# An antibody Fv against the helical face of an archaeal DUF2383 protein

## The starting design

The target was a DUF2383 domain-containing protein from Archaea, and the binder was an antibody Fv. Residues are numbered sequentially along each chain, not by an antibody convention. All structures and outcomes here were computed, so every statement about binding is a prediction from a modelled interface.

Target: MSDDMIKTLEEIVEAEKAMKTRFQRLAEKADTPEMRALFKELAAEEQNHERELGERLTALRLLRDG

Starting design: VH: EVQLVESGGGLVQPGGSLRLSCAASGYTISGSFMNWVRQAPGKGLEWVGDISGGLDIINYNQNFKDRFTISRDKSKNTAYLQMNSLRAEDTAVYYCAREGDSSSPNFALDYWGQGTLVTVSS VL: DIQMTQSPSSLSASVGDRVTITCRASESISLGGFTDLNWFQQKPGKAPKLLIYSASNLESGVPSRFSGSGSGTDFTLTISSLQPEDFATYYCHQAFTSPKAFGQGTKVEIK

The predicted pose of the binder on its target:
Amino acid sequence: MSDDMIKTLEEIVEAEKAMKTRFQRLAEKADTPEMRALFKELAAEEQNHERELGERLTALRLLRDG
Amino acid sequence: EVQLVESGGGLVQPGGSLRLSCAASGYTISGSFMNWVRQAPGKGLEWVGDISGGLDIINYNQNFKDRFTISRDKSKNTAYLQMNSLRAEDTAVYYCAREGDSSSPNFALDYWGQGTLVTVSS
Amino acid sequence: DIQMTQSPSSLSASVGDRVTITCRASESISLGGFTDLNWFQQKPGKAPKLLIYSASNLESGVPSRFSGSGSGTDFTLTISSLQPEDFATYYCHQAFTSPKAFGQGTKVEIK
């Protein structure tokens, strides 16, 4: 796995964190229970993506270094 | 009129504890995040953490996570900062500041309290 | 975590001068059409006051001599014609990701 791929994945993880943060703020501002639930679900999906990519990045870095 | 009033500051010995309050009026704290920001004498602004007014989301500056706890009570329209194991370097003015709510076009810290001074000294 | 670095730490200028303060984020804080970079003014003994939100939008009641620009990692606060009441410390602030962060501040002194 190239260093360029690892850097690209790192950038994607940061975008996931930003989207999670944004969805949490939108859920807080939401005018209806339906929109609030949607934004909470979207934030949770971004958090799962962040976690999964973070775990795979850790593994990829260990393989590169090992 | 939106107002935030901090209270609970004062003189405390190293190792002590203090609970700060941020009482909000003119709006309901549900609908925006409340932030705690501190400023040591002669120093810059340091973000301590934030809490959603209506959800179960709390974020901390990692430097404080083991000693500080942020909470709120929706029925009192108030946010809190519990500070434990206080050190001299925790001496600062502590501000609460809200993020814009559904009536605002942004998530920036649009209203701030006047601050409450915490002094940690023997 | 995203660090915010302001430049300069302090400056002195005359009334009427154009003043530029820069803020650099350690990683991009722009995504698509949004940028969560804010500017605050703080006078001695007072709480900070919001000047600019989302990099370039002027907060209500703020004089038009203040403007903000930039995207990605590099941002600028400009005061087009410095006034005596602009003596203050200015902070940038990122709210793009948690943990949030302020720059270290820029003190503007009037000659």

The Fv lay across a helical, highly charged surface. Backbone groups of heavy-chain G31, S32, G53 and G54 hydrogen-bonded to target E28, while heavy-chain D50 and E99 formed salt bridges with target R25. Heavy-chain F33, L55 and I57 packed around target Q24 to E28, and CDR-H3 reached target K29.

Light-chain D36 paired with target R22, and light-chain F96 and T97 rested against target A18. Like charges met where light-chain E27 approached target E14 and where light-chain K100 approached target R25.

## The heavy chain around target Q24 and E28

Step 1 combined heavy-chain S32R and F33Y with light-chain F34Y, and scored below the starting design. Heavy-chain S32 had bonded to target E28, heavy-chain F33 had packed on target Q24, R25 and E28, and light-chain F34 on target R22. The variant could not be placed reliably, so its contacts offered no explanation. The starting design remained the baseline.

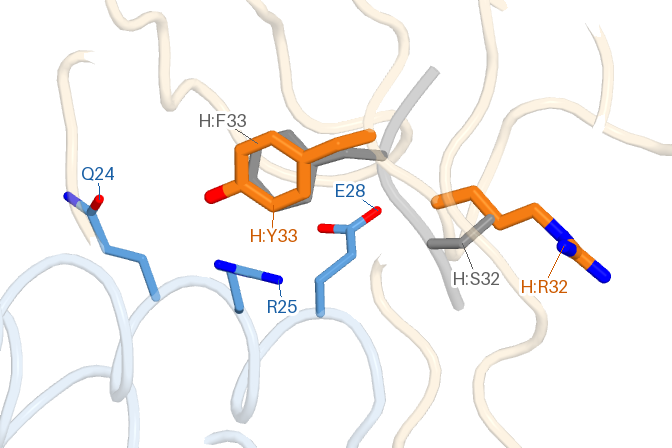
Heavy-chain F33Y and S32R near target Q24, R25 and E28, with old side chains in gray, new ones in orange and target residues in blue. These views use one predicted model apiece and draw its polar contacts as dashes; only those that persist from model to model count as bonds in the text.

Step 2 made heavy-chain S32K and I57F, and the result was expected to be a much stronger binder. Position 32 kept its backbone bond to target E28. Where isoleucine had touched only target Q24, heavy-chain F57 also reached target A27, K40 and A43. A broad ring suits a patch of alanines and the carbon stems of longer side chains, which may explain the gain, although the lysine could have contributed. Elsewhere, light-chain I2 met target E14, while CDR-H3 lost hydrogen bonds to target K29 and light-chain F34 left target R22. This design became the baseline.

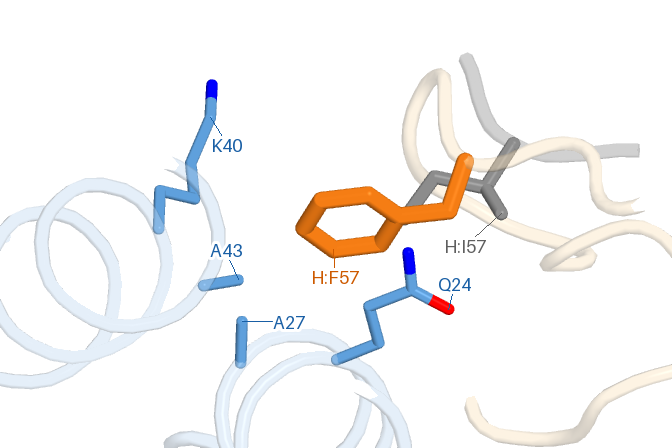
Heavy-chain I57F with target Q24, A27, K40 and A43.

In step 3, heavy-chain F33Y alone scored far below the baseline and was dropped. Tyrosine packed on the same target residues, Q24, R25 and E28, so the contacts did not explain the loss. Possibly its hydroxyl was crowded or buried without a partner.

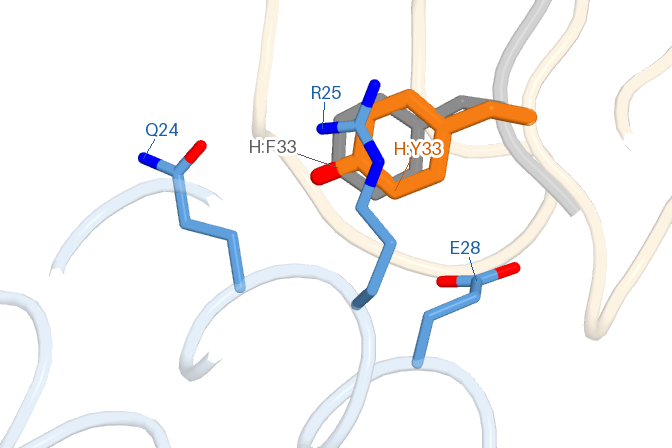
Heavy-chain F33Y beside target Q24, R25 and E28.

## Charged and aromatic contacts on both chains

Step 4 paired heavy-chain E99Q with light-chain T97M, giving what was expected to be a far weaker binder. In the baseline, heavy-chain E99 had a salt bridge to target R25, and light-chain T97 hydrogen-bonded to target E14 while packing on K17 and A18. Glutamine lacks the charge and methionine the hydroxyl, so either could have mattered. No dependable pose emerged, and neither was kept.

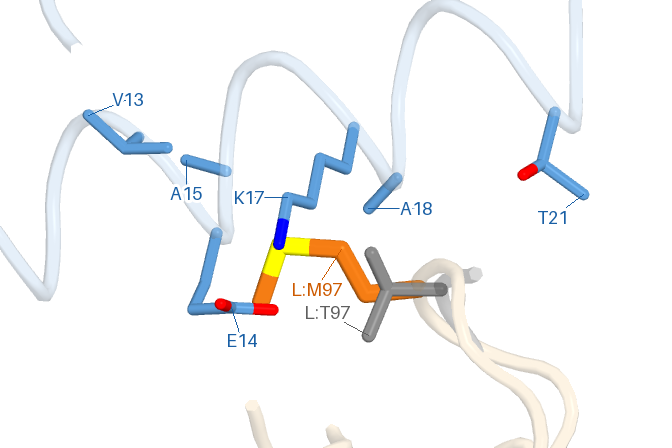
Light-chain T97M laid onto the earlier design's pose, with target E14, K17, A18 and their neighbours.

Heavy-chain G53F and F57P with light-chain E27F made up step 5, which scored far below the baseline. The mutations put bulk on a glycine whose backbone bonded to target E28, removed the ring spanning target Q24 to A43, and took an acid away from target E14. With the binding mode uncertain, their effects could not be separated, and all were discarded.

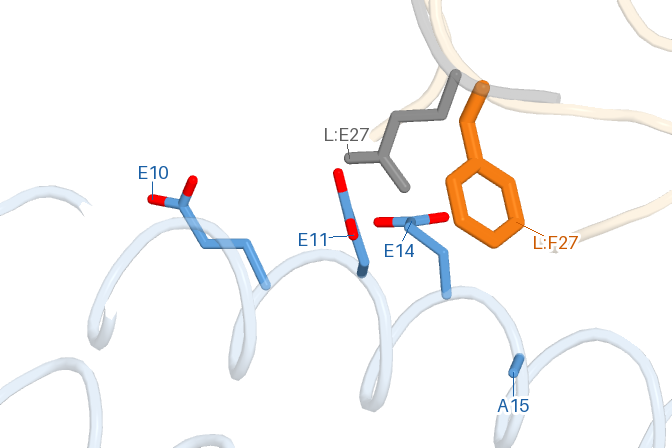
Light-chain E27F near target E10, E11, E14 and A15.

Step 6, with heavy-chain F33W and G54H and light-chain F96V, scored below the baseline. Tryptophan still packed on target Q24 and E28 but no longer on R25, and the smaller valine only grazed target K17, A18 and T21. Heavy-chain H54 kept the backbone bond to target E28. Heavy-chain G31 and K32 lost theirs, while heavy-chain S52 gained a hydrogen bond there. The larger residues may have disturbed the loops around that glutamate. The baseline stood.

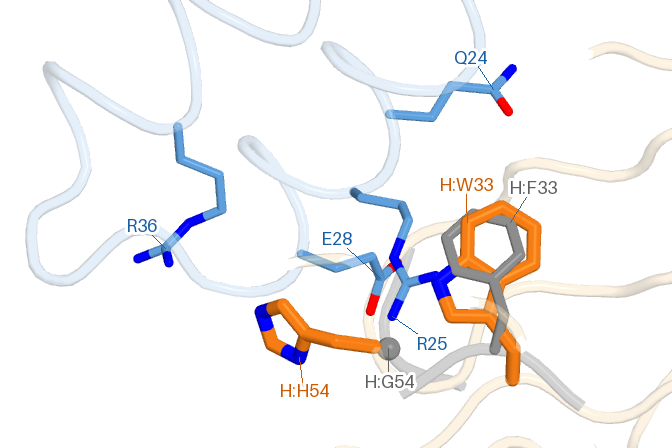
Heavy-chain F33W and G54H with target Q24, R25, E28 and R36.

Step 7 introduced heavy-chain F57I and F107V with light-chain F96Y, and was expected to be a weaker binder. Heavy-chain V107 still touched target R25, and light-chain Y96 still touched target A18. The clearest difference was at heavy-chain 57, where isoleucine kept target Q24 but gave up A27, K40 and A43. That lost packing was a plausible cause, and the variant was set aside.

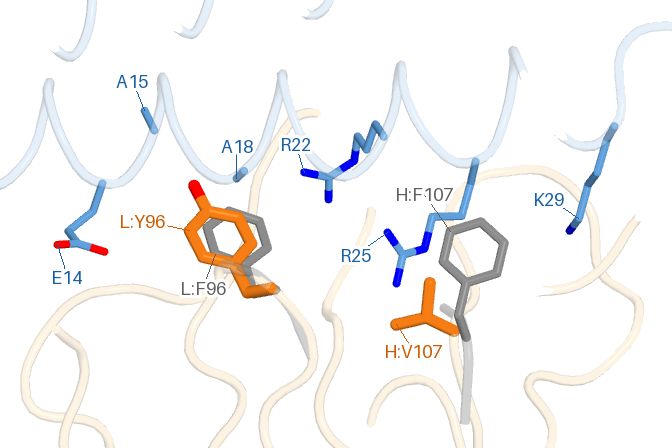
Light-chain F96Y and heavy-chain F107V, with target residues including A18, R22 and R25.

## Heavy-chain 57 and the patch at target A27

Step 8 made heavy-chain F57P on its own and scored far below the baseline, so phenylalanine stayed. The model found no convincing placement. Proline cannot span target Q24, A27, K40 and A43 as the ring did, and it also constrains the backbone. This mutation alone might therefore have accounted for step 5.

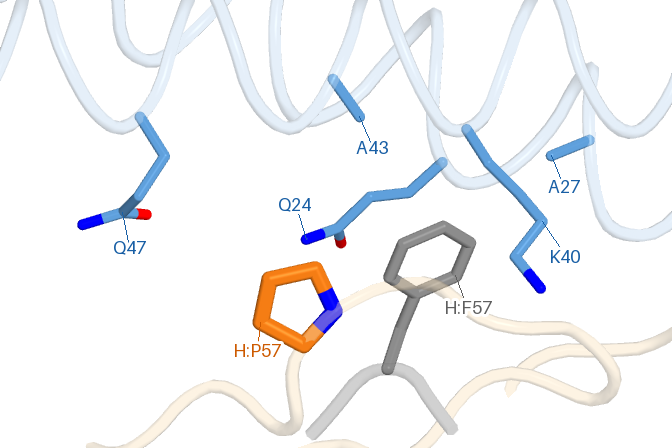
Heavy-chain F57P laid onto the earlier design's pose, with target Q24, A27, K40, A43 and Q47.

With heavy-chain K32A and F57I, step 9 was expected to be a much weaker binder. Alanine preserved the backbone bond to target E28, but isoleucine again reached only target Q24. Heavy-chain L55 lost its hold on target E28, and light-chain D1 lost a salt bridge to target K17. New contacts from heavy-chain S52 and light-chain F34 evidently did not compensate. The result again pointed toward the ring at 57, without excluding a role for the lysine, and the baseline was unchanged.

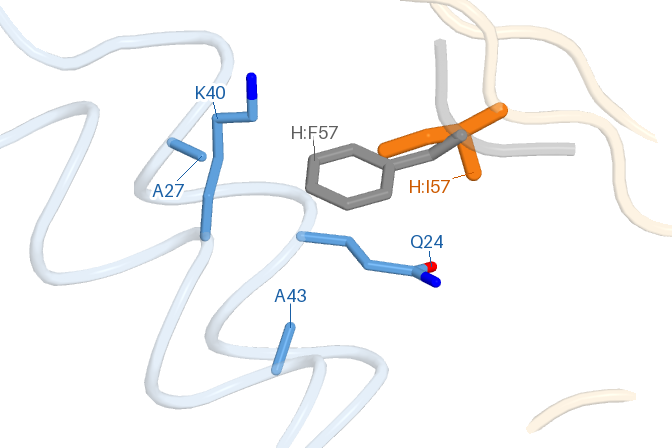
Heavy-chain F57I facing target Q24, A27, K40 and A43.

## Target E14 and the CDR-H2 loop

Step 10, light-chain T97N alone, scored above the baseline. Like threonine, asparagine hydrogen-bonded to the target E14 side chain and packed on K17 and A18, but it also bonded to the E14 backbone. Neighbouring light-chain S98 gained a backbone bond to target K17. The amide's longer reach and extra hydrogen-bonding capacity probably suited this polar stretch of helix. The mutation was carried forward.

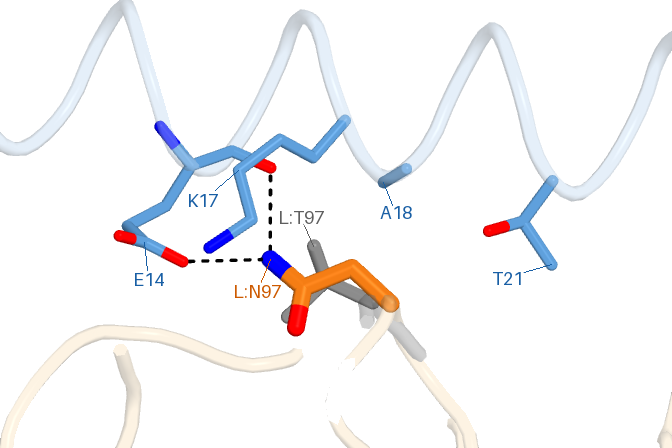
Light-chain T97N with target E14, K17, A18 and T21.

Step 11 tried heavy-chain S52T and F57M and scored far below the new baseline. Serine had packed against target E28, and phenylalanine against target Q24, A27 and K40. A branched threonine might have crowded the loop, and flexible methionine might have replaced a flat ring poorly, but the pose was too uncertain to tell. Both were dropped.

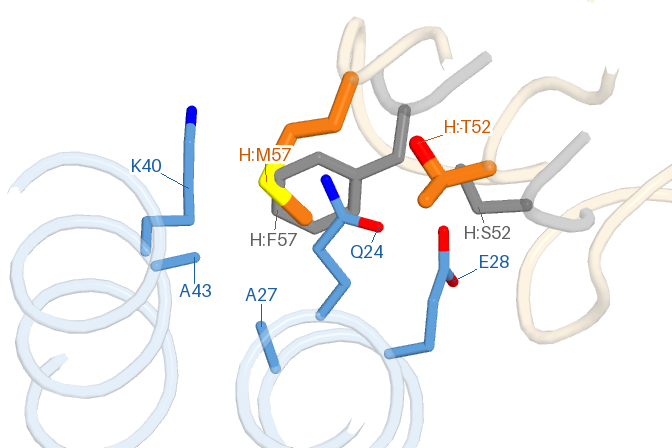
Heavy-chain F57M and S52T near target Q24, A27, E28, K40 and A43.

## The light chain along target K7 to A18

Step 12 brought together heavy-chain K32H and F107I and light-chain E27Y, and was expected to be a stronger binder. Light-chain E27 had sat near the like charges of target E10 and E14. Tyrosine removed that repulsion, packed along target K7, E10, E11 and E14, and hydrogen-bonded to E10. Heavy-chain H32 kept the backbone bond to target E28, heavy-chain I107 retained target R25 but lost T21 and R22, and heavy-chain G31 gained a backbone bond to target K29. The tyrosine offered the readiest explanation, though it was not tested alone. All three mutations entered the baseline.

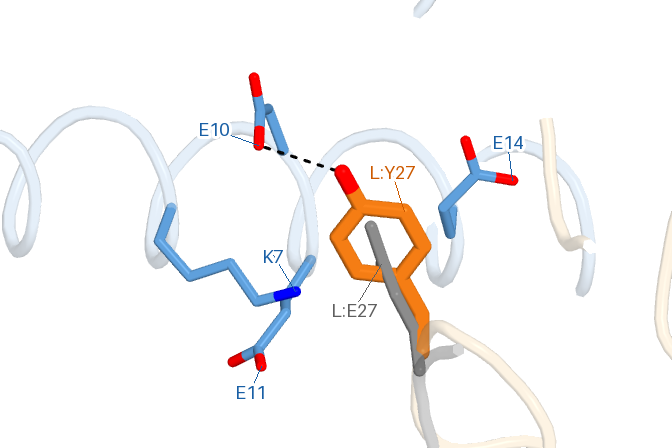
Light-chain E27Y with target K7, E10, E11 and E14.

In step 13, light-chain F96W scored about level with the baseline and was not adopted. The larger ring extended its packing from target A18 to E14 and A15, but light-chain S98 lost its bond to target K17. The two effects may have cancelled.

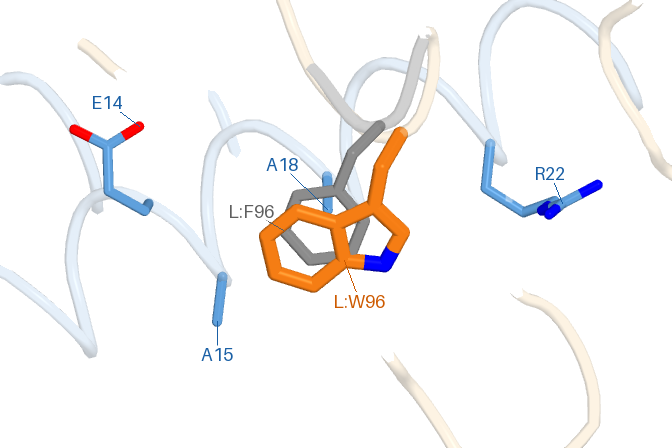
Light-chain F96W beside target E14, A15, A18 and R22.

## Target E10, R25 and the edge at K29

Step 14 combined heavy-chain E99Y with light-chain Y27R and was expected to be a far weaker binder. Arginine formed a salt bridge with target E10 and still touched E14, but covered less of the helix than tyrosine had. Heavy-chain Y99 hydrogen-bonded to and packed on target R25 in place of the salt bridge. Heavy-chain D50 and I107 also lost their contacts with R25, although light-chain D36 gained a salt bridge to it. As in step 4, losing the acid at 99 was a plausible cause, though not an isolated one. The baseline held.

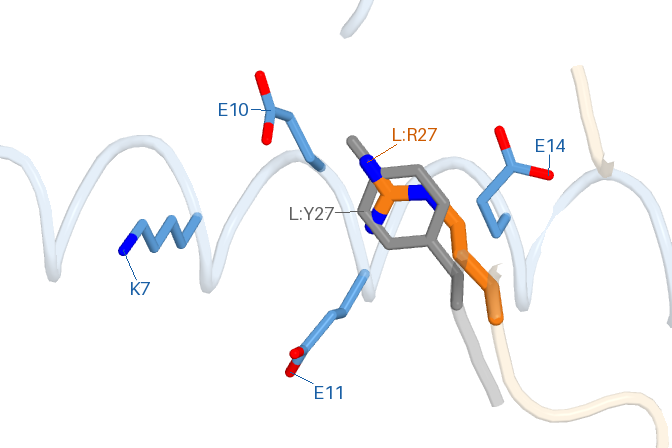
Light-chain Y27R with target K7, E10, E11 and E14.

Heavy-chain G31I and G54V, in step 15, scored below the baseline and were not kept. Isoleucine packed on target E28 and K29 but lost the glycine's backbone bonds to them, while valine kept its bond to E28 and added packing. Heavy-chain H32 lost its bond to target E28, heavy-chain F57 left target K40, and heavy-chain I107 left target R25, although heavy-chain S102 gained a bond to target K29. The branched side chains may have hindered the close backbone approach that glycine allowed.

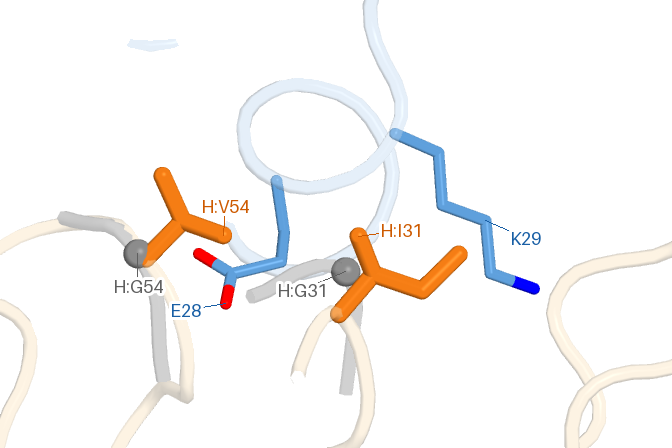
Heavy-chain G31I and G54V at target E28 and K29.

## What the target wants from a binder

The best design came from step 12 and carried heavy-chain S32H, I57F and F107I with light-chain E27Y and T97N. It had a confidently modelled interface and was expected to be a much stronger binder than the starting design.

Final design: VH: EVQLVESGGGLVQPGGSLRLSCAASGYTISGHFMNWVRQAPGKGLEWVGDISGGLDFINYNQNFKDRFTISRDKSKNTAYLQMNSLRAEDTAVYYCAREGDSSSPNIALDYWGQGTLVTVSS VL: DIQMTQSPSSLSASVGDRVTITCRASYSISLGGFTDLNWFQQKPGKAPKLLIYSASNLESGVPSRFSGSGSGTDFTLTISSLQPEDFATYYCHQAFNSPKAFGQGTKVEIK

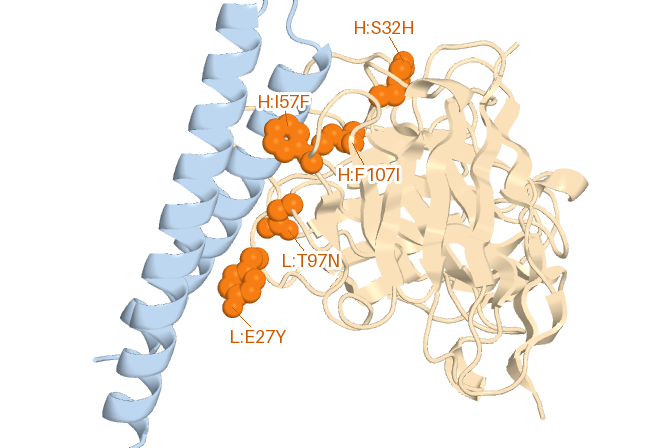
The whole final complex, with the target in pale blue, the binder in pale orange and side chains that differ from the start as orange spheres.

The predictions favored phenylalanine at heavy-chain 57, covering target Q24, A27 and K40, and at heavy-chain 33, against target Q24, R25 and E28. They also favored keeping acids at heavy-chain 50 and 99 for target R25, and glycines at heavy-chain 31, 53 and 54 for backbone bonds to target E28. The evidence for those acids and glycines was less direct, since D50 was never mutated and the others changed only in combinations. Heavy-chain 32 bonded through its backbone and accepted several side chains.

On the light chain, the predictions favored asparagine at 97 for target E14 and, less certainly, tyrosine at 27 along target K7 to E14. Phenylalanine and tryptophan served about equally at 96, over target A18.

The clearest mutations to avoid were heavy-chain F33Y and F57P, each predicted to be very costly alone. Every variant that replaced heavy-chain F57, removed the charge of heavy-chain E99 or enlarged the glycines around target E28 also scored below its baseline.